Engineer: The target is carboxymuconolactone decarboxylase, or possibly one domain of it: MEQDRYELGLQKLAEVDGRGGEEVIAGLRHIAPDLGTYIIEFAFGDIYCREGLTLPERELITLSSLLTAGGCEPQLEVHIHGALNVGIPPRKVIETFIQCIPYTGFPKVLNAVGVAKKVFADRDINLENSQE

The starting minibinder is: GYDEAYDAAFDAHGDVGELLFKGPKAKVADVKAAFARAKRLFVAFFNASDPKYIGKTVEELANDPDNSDPDENFMRARQRLAVKQVSDWLKKYG

A model of the two together, with the target as the first chain:
């Protein structure tokens, strides 16, 4: 029996975004609960469950897309946690942001690095002492 | 009240998830205790939601059909996910 989009989406959201993603859903309860359902079903149940890319590859693309759009720092924070959750090393998150400079410019990349600093601090990640 | 019961169940399920992310570093006893607490608070949420749920087991509540209430639908799905996550974790590390 095939899992429905909501169950697949909730499983994928938990796998990628973890608690941070669940908190986004909970935060919509009293204002836009249907928006939470769209996130679970469409973003995670439909798109993140597609074949052809691994979850780490999807998170690198997501990070790059959010960085480039700008003004998405709360979502970027959730997805930096997501990148770490699916096994992307912290240095590779930084390299991904640096790769965006030729096409996006420095200001949005510096904003993204600032968000990563916060996430790394929250997780006690110290790049001075770590290996990629 | 209702929102407090929701928040308690939500937080308990989140605590289970964070323990499981530790993989083999989490203790089996801690995972089992966190899951037991999440089940108790899950039942308490449904009891606070509507008297019609009083007396139902965690399994009955989790497997009831979805309805028009997004909070109940989320909580049922989250409990079913926790069962799968804990089972998978125990098979791998228990």
């Amino acid at each position: 029996m095939e899992q429905d989009r909501y169950e697949l989406g909730l499983q994928k959201l938990a796998e990628v975004d973890g608690r941070g993603g669940e908190e986004v859903i909970a935060g919509l309860r009293h204002i836009a609960p249907d928006l939470g359902t769209y996130i679970i079903e469409f973003a995670f149940g439909d798109i993140y469950c597609r074949e052809g890319l691994t979850l780490p590859e999807r998170e690198l693309i997501t990070l790059s897309s959010l960085l480039t759009a700008g003004g998405c720092e709360p979502q970027l924070e959730v997805h930096i946690h997501g990148a770490l959750n699916v096994g992307i090393p912290p240095r590779k998150v930084i390299e991904t942001f640096i790769q965006c400079i030729p096409y996006t410019g420095f200001p949005k990349v510096l904003n993204a690095v600032g968000v990563a600093k916060k996430v790394f601090a929250d997780r006690d990640i110290n790049l001075e002492n770590s290996q990629e | 009240g209702y929102d407090e019961a929701y928040d308690a169940a939500f937080d308990a399920h989140g605590d289970v998830g964070e323990l499981l992310f530790k993989g083999p570093k989490a203790k089996v006893a801690d995972v089992k205790a966190a899951f037991a607490r999440a089940k108790r608070l899950f039942v308490a949420f449904f009891n606070a939601s509507d008297p019609k749920y009083i007396g139902k087991t965690v399994e009955e509540l989790a497997n009831d059909p979805d309805n028009s209430d997004p909070d109940e639908n989320f909580m049922r799905a989250r409990q079913r996910l926790a069962v799968k996550q804990v089972s998978d974790w125990l098979k791998k590390y228990g």

Every structure and binding outcome here is a prediction, with no measurement behind it.

What happens with binder phenylalanine 10 to leucine and glutamate 18 to aspartate?

Analyst: Phe10 rests on target Glu22, Glu23 and Ala26, while Glu18 pairs with target Arg19. Predicted binding is improved, so this mutant becomes the reference. Asp18 keeps the salt bridge, Leu10 only grazes the target, and binder Phe74 gains contact with target Glu22 and Ile40. Smaller side chains may let the binder settle closer.

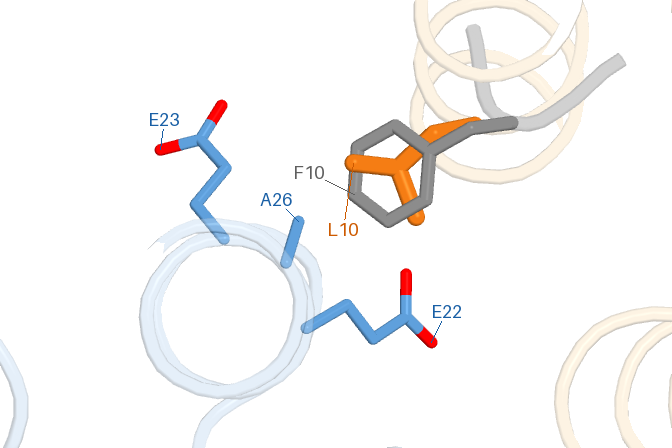
Phenylalanine 10 to leucine beside target Glu22, Glu23 and Ala26, with the old side chain gray, the new orange and the target blue. These views use one predicted model apiece and draw its polar contacts as dashes; only those that persist from model to model count as bonds in the text.

Engineer: And tyrosine 2 to aspartate with leucine 81 to arginine?

Analyst: Tyr2 brushes target Arg29, and Leu81 lies against target Leu10 and Gln11. The mutant is much less likely to bind, by the model. Asp2 and Arg81 form salt bridges with target Arg29 and Glu22, respectively, but Leu81's contacts disappear and binder Phe21 loses its packing. New charge pairs apparently cannot replace that fit.

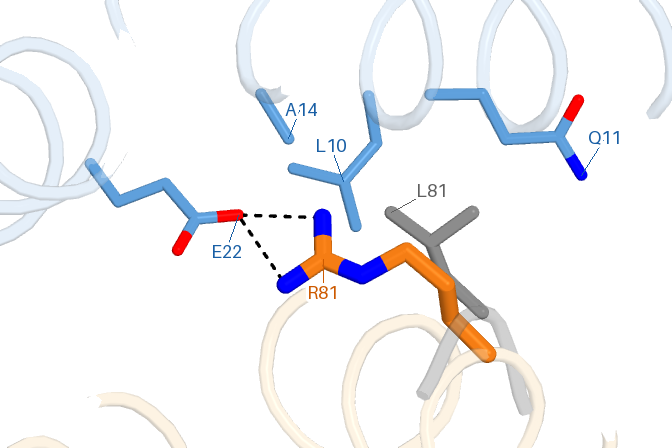
Leucine 81 to arginine, with target Leu10, Gln11, Ala14 and Glu22.

Engineer: What about aspartate 71 to valine and arginine 78 to histidine?

Analyst: Asp71 pairs with target Arg29, and Arg78 with target Glu22. The change is predicted to weaken binding. Both replacements still touch those partners, but neither valine nor largely neutral histidine keeps the salt bridge, which probably matters.

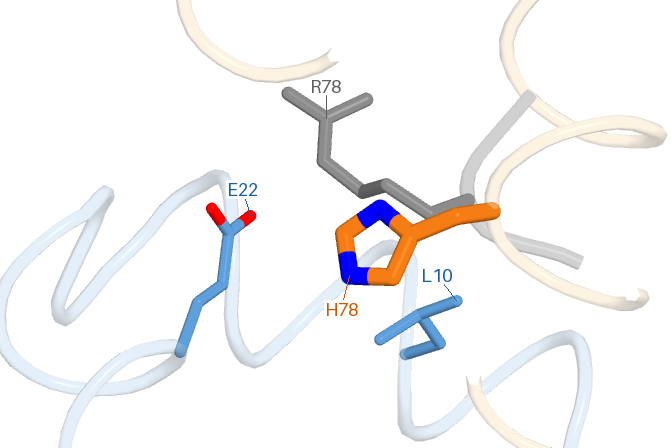
Arginine 78 to histidine, with target Leu10 and Glu22.

Engineer: Suppose we take arginine 78 to lysine and leucine 81 to lysine.

Analyst: Arg78 bridges to target Glu22, and Leu81 covers target Leu10 and Gln11. Predicted binding is sharply reduced. The model cannot place the binder reliably, so contacts offer no explanation. Putting charge against a leucine may be costly.

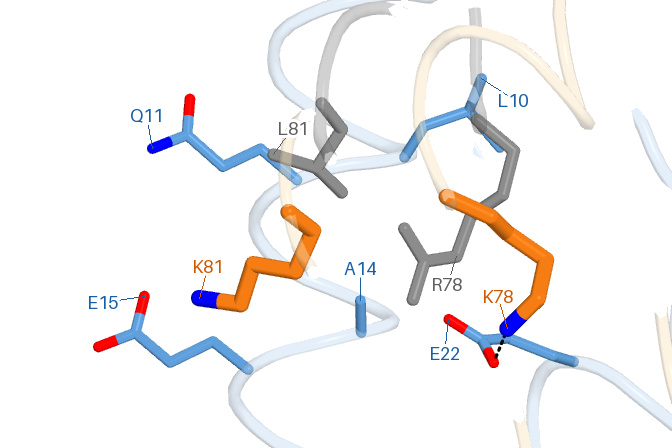
Arginine 78 to lysine and leucine 81 to lysine, near target Leu10, Gln11 and Glu22.

Engineer: How about aspartate 3 to glutamate with leucine 10 to tyrosine?

Analyst: Asp3 pairs with target Arg29 and hydrogen-bonds to His30; binder Leu10 skims target Glu22 and Ala26. This is predicted to weaken binding greatly. Glu3 keeps its interactions, and Tyr10 hydrogen-bonds to target Glu22's backbone. However, binder Phe74 leaves target Glu22 and Ile25, and binder Asp11 loses its salt bridge. The ring may crowd the interface.

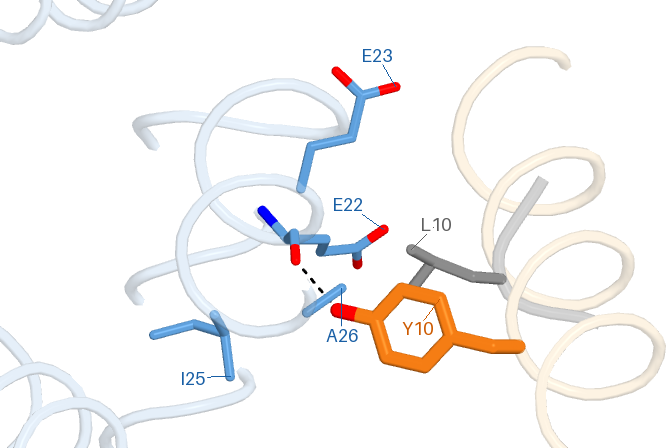
Leucine 10 to tyrosine, with target Glu22, Ile25 and Ala26.

Engineer: And aspartate 18 to glutamate with arginine 78 to histidine?

Analyst: Their current salt bridges are to target Arg19 and Glu22, respectively. By the model, this mutant is far less likely to bind. Glu18 keeps its bridge, but His78 does not, and binder Asp71 loses its bridge to target Arg29. Both His78 mutants suggest a preference for arginine, though neither isolates it.

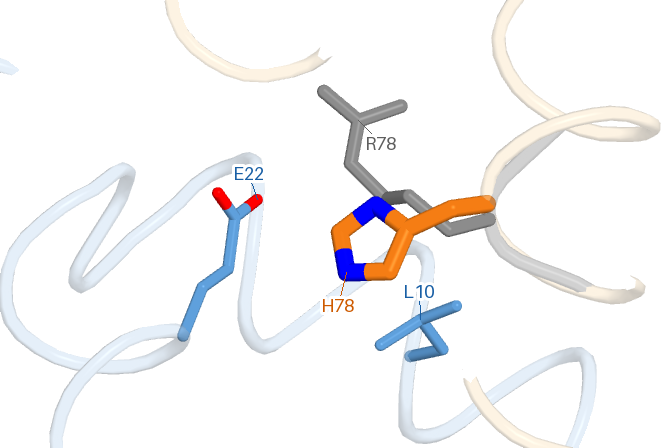
Arginine 78 to histidine beside target Leu10 and Glu22.

Engineer: What do phenylalanine 21 to arginine and asparagine 73 to arginine do?

Analyst: Phe21 sits against target Glu15, Gly18 and Asn85, while Asn73 hardly reaches target Tyr6. The pair is predicted to strengthen binding and is carried forward in the new reference. Arg21 hydrogen-bonds to the backbone of target Ala14, Glu15 and Asn85, plausibly supplying donors that phenylalanine lacks. Arg73 leans on target Tyr6 and pairs with Glu41.

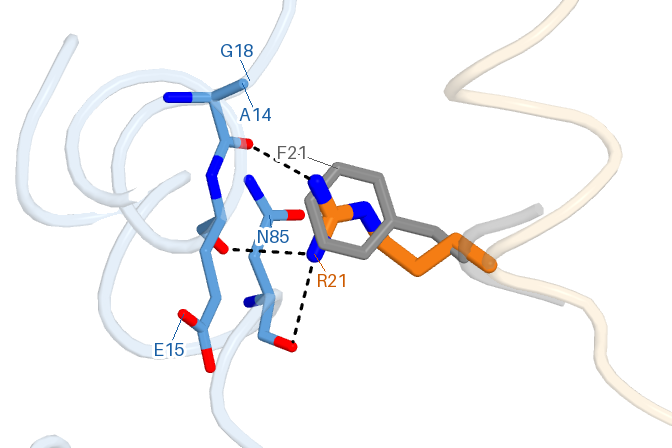
Phenylalanine 21 to arginine, with target Ala14, Glu15, Gly18 and Asn85.

Engineer: Next, tyrosine 2 to phenylalanine and phenylalanine 74 to leucine?

Analyst: Tyr2 grazes target Arg29, while Phe74 nestles among target Leu10, Glu22, Ile25 and Ile40. Predicted binding is reduced. Phe2 remains peripheral, but Leu74 packs only against target Ile25, probably underfilling this mostly hydrophobic patch.

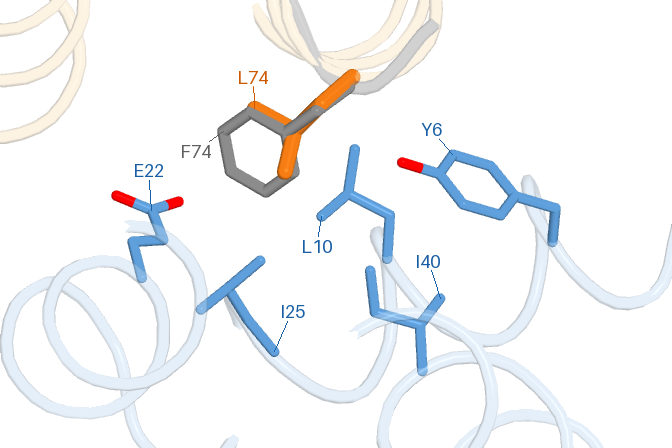
Phenylalanine 74 to leucine, with target Leu10, Glu22, Ile25 and Ile40.

Engineer: What about aspartate 11 to tyrosine with arginine 73 to valine?

Analyst: Asp11 pairs with target Arg19, and Arg73 with target Glu41. Predicted binding is essentially unchanged, and the reference stays. Tyr11 picks up target Glu23, and Val73 still touches target Tyr6. Both salt bridges vanish, so they seem dispensable, unless the new packing compensates.

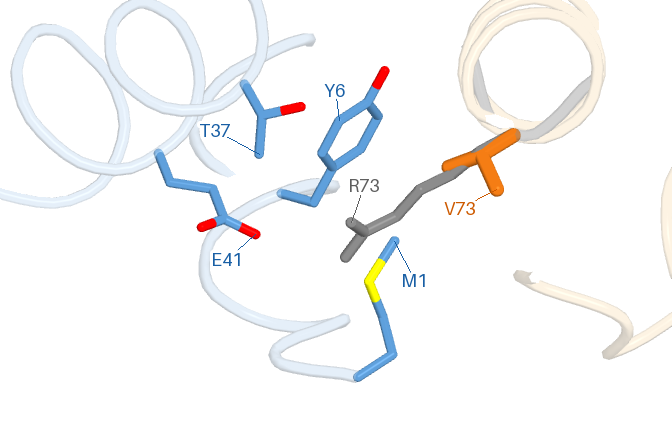
Arginine 73 to valine, with target Tyr6, Thr37 and Glu41.

Engineer: And leucine 10 to glutamine with alanine 77 to lysine?

Analyst: Binder Leu10 lightly touches target Glu22, Glu23 and Ala26; Ala77 sits against target Tyr6. The mutant is less likely to bind, by the model. Gln10 makes little contact, and Lys77 pairs with target Glu7, but binder Phe74 loses a backbone hydrogen bond to target Tyr6. Lysine may be too long for this spot.

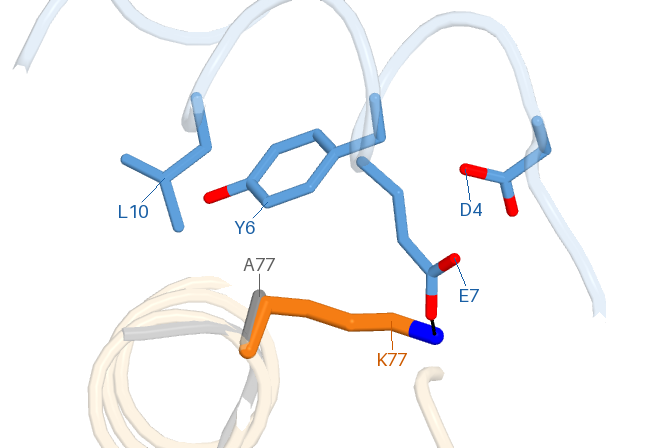
Alanine 77 to lysine, with target Tyr6, Glu7 and Leu10.

Engineer: Suppose we make phenylalanine 74 to alanine and leucine 81 to valine.

Analyst: Phe74 fills the patch around target Ile25 and Ile40, and Leu81 meets target Gln11. Predicted binding is greatly reduced. Val81 keeps its contact, while Ala74 scarcely reaches the target. The space left by the ring is the likeliest cause.

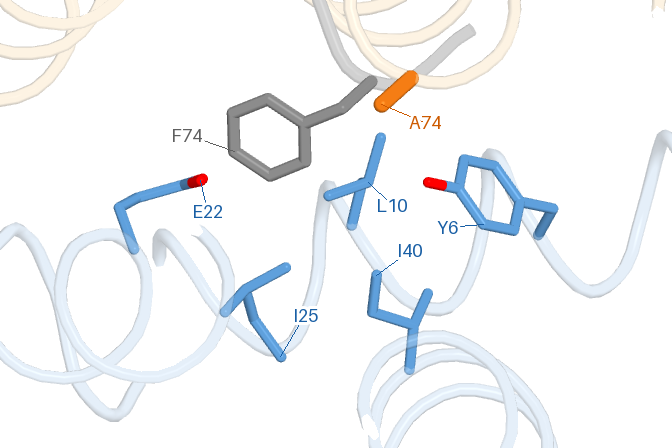
Phenylalanine 74 to alanine, with target Tyr6, Leu10, Ile25 and Ile40.

Engineer: How do proline 70 to isoleucine and arginine 80 to tyrosine fare?

Analyst: Pro70 rests on target Pro33, and Arg80 pairs with target Glu7. They are predicted to weaken binding. Ile70 keeps the contact, but Tyr80 finds no stable partner. The missing salt bridge may be responsible, although replacing proline could also alter the binder's helix.

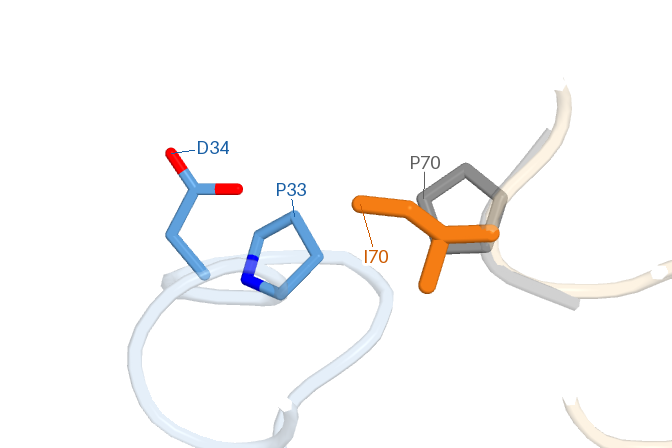
Proline 70 to isoleucine, with target Pro33 and Asp34.

Engineer: And glycine 14 to asparagine with phenylalanine 74 to methionine?

Analyst: Gly14 just approaches target Arg19 and Glu22, while Phe74 spans target Leu10, Glu22, Ile25 and Ile40. Binding is less likely, by the model. Asn14 packs against target Arg19 and Glu22, but Met74 retains only target Leu10. A flexible chain seems a poor substitute for the broad ring.

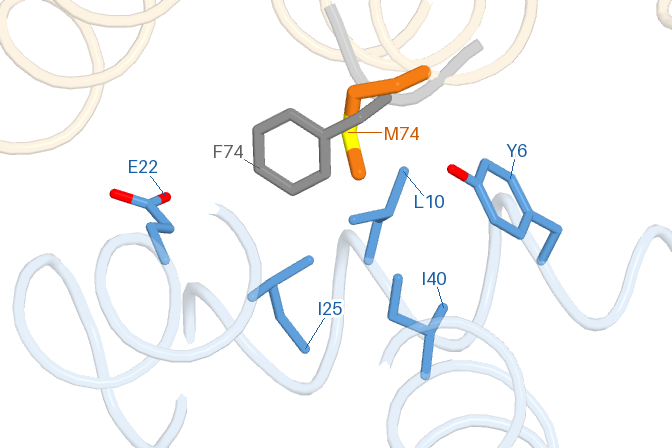
Phenylalanine 74 to methionine, with target Leu10, Glu22, Ile25 and Ile40.

Engineer: What about phenylalanine 74 to tyrosine and alanine 77 to tryptophan?

Analyst: Phe74 reaches across to target Ile40, and Ala77 abuts target Tyr6. These are predicted to weaken binding substantially. Tyr74 hydrogen-bonds to target Glu22's backbone but loses Ile40, while Trp77 spreads over target Tyr6, Glu7 and Leu10. Binder Asp3 and Arg21 lose hydrogen bonds, suggesting that the added bulk shifts the binder.

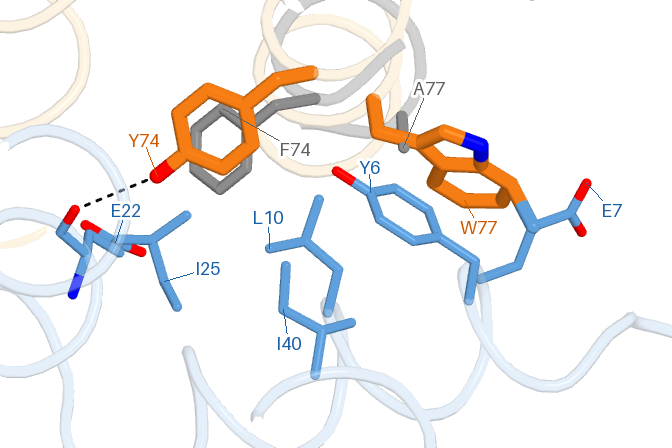
Phenylalanine 74 to tyrosine and alanine 77 to tryptophan, with target Tyr6, Leu10, Glu22 and Ile40.

Engineer: And tyrosine 2 to methionine with arginine 73 to lysine?

Analyst: Tyr2 skims target Arg29, and Arg73 contacts target Tyr6 and Glu41. Predicted binding is about the same, so the reference stands. Met2 stays marginal, and Lys73 keeps target Tyr6 without the salt bridge. That bridge again looks optional, hinting that Arg21 drove the earlier gain, though no mutant isolates it.

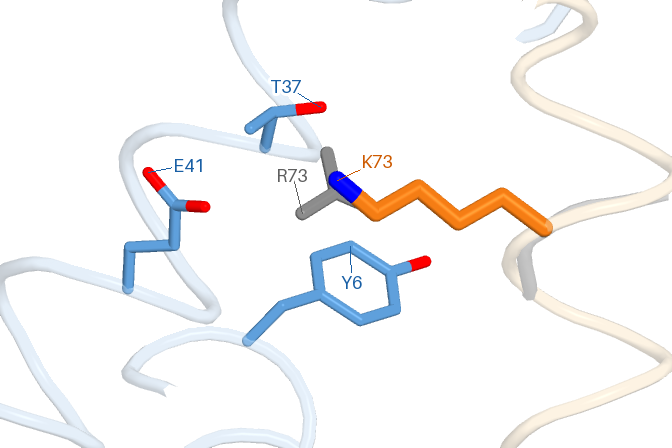
Arginine 73 to lysine, with target Tyr6, Thr37 and Glu41.

Engineer: What happens with aspartate 3 to alanine and aspartate 11 to lysine?

Analyst: Asp3 engages target Arg29 and His30, and Asp11 engages target Arg19. Predicted binding is reduced. Both new residues lose the salt bridges and make only glancing contact. Since Tyr11 was tolerated, losing Asp3 or putting positive charge near target Arg19 seems the likelier cause.

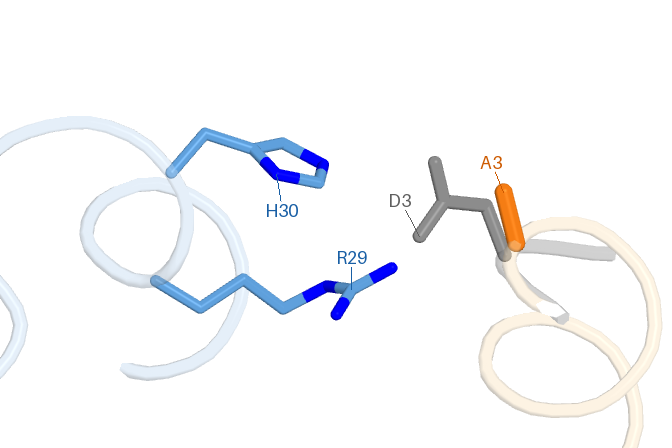
Aspartate 3 to alanine, with target Arg29 and His30.

Engineer: Which design comes out best overall?

Analyst: The one carrying binder Leu10, Asp18, Arg21 and Arg73. It has a confidently modelled interface and is predicted to be far more likely to bind than the start.

Its sequence is: GYDEAYDAALDAHGDVGDLLRKGPKAKVADVKAAFARAKRLFVAFFNASDPKYIGKTVEELANDPDNSDPDERFMRARQRLAVKQVSDWLKKYG

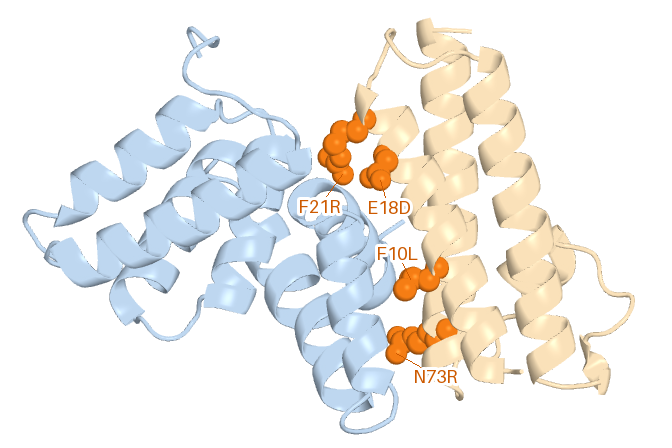
The final complex, with the target pale blue, the binder pale orange and side chains that differ from the start as orange spheres.

Engineer: So what does this target want from a binder?

Analyst: With the caveat that substitutions came in pairs, the predictions favor contacts from the binder's first and fourth helices. On the first, they favor acids at 3, 15 and 18 facing target Arg29 and Arg19, a modest leucine at 10, and Arg21 donating hydrogen bonds to the target's backbone.

On the fourth, they favor Phe74 against target Leu10, Ile25 and Ile40, a small residue at 77, and leucine at 81. Around these, binder Asp71, Arg78 and Arg80 complement target Arg29, Glu22 and Glu7. Binder positions 2 and 73 look more tolerant.

The predictions argue against replacing Phe74, adding bulk at binder positions 10 or 77, putting positive charge at 11 or 81, and trading existing packing for an extra salt bridge.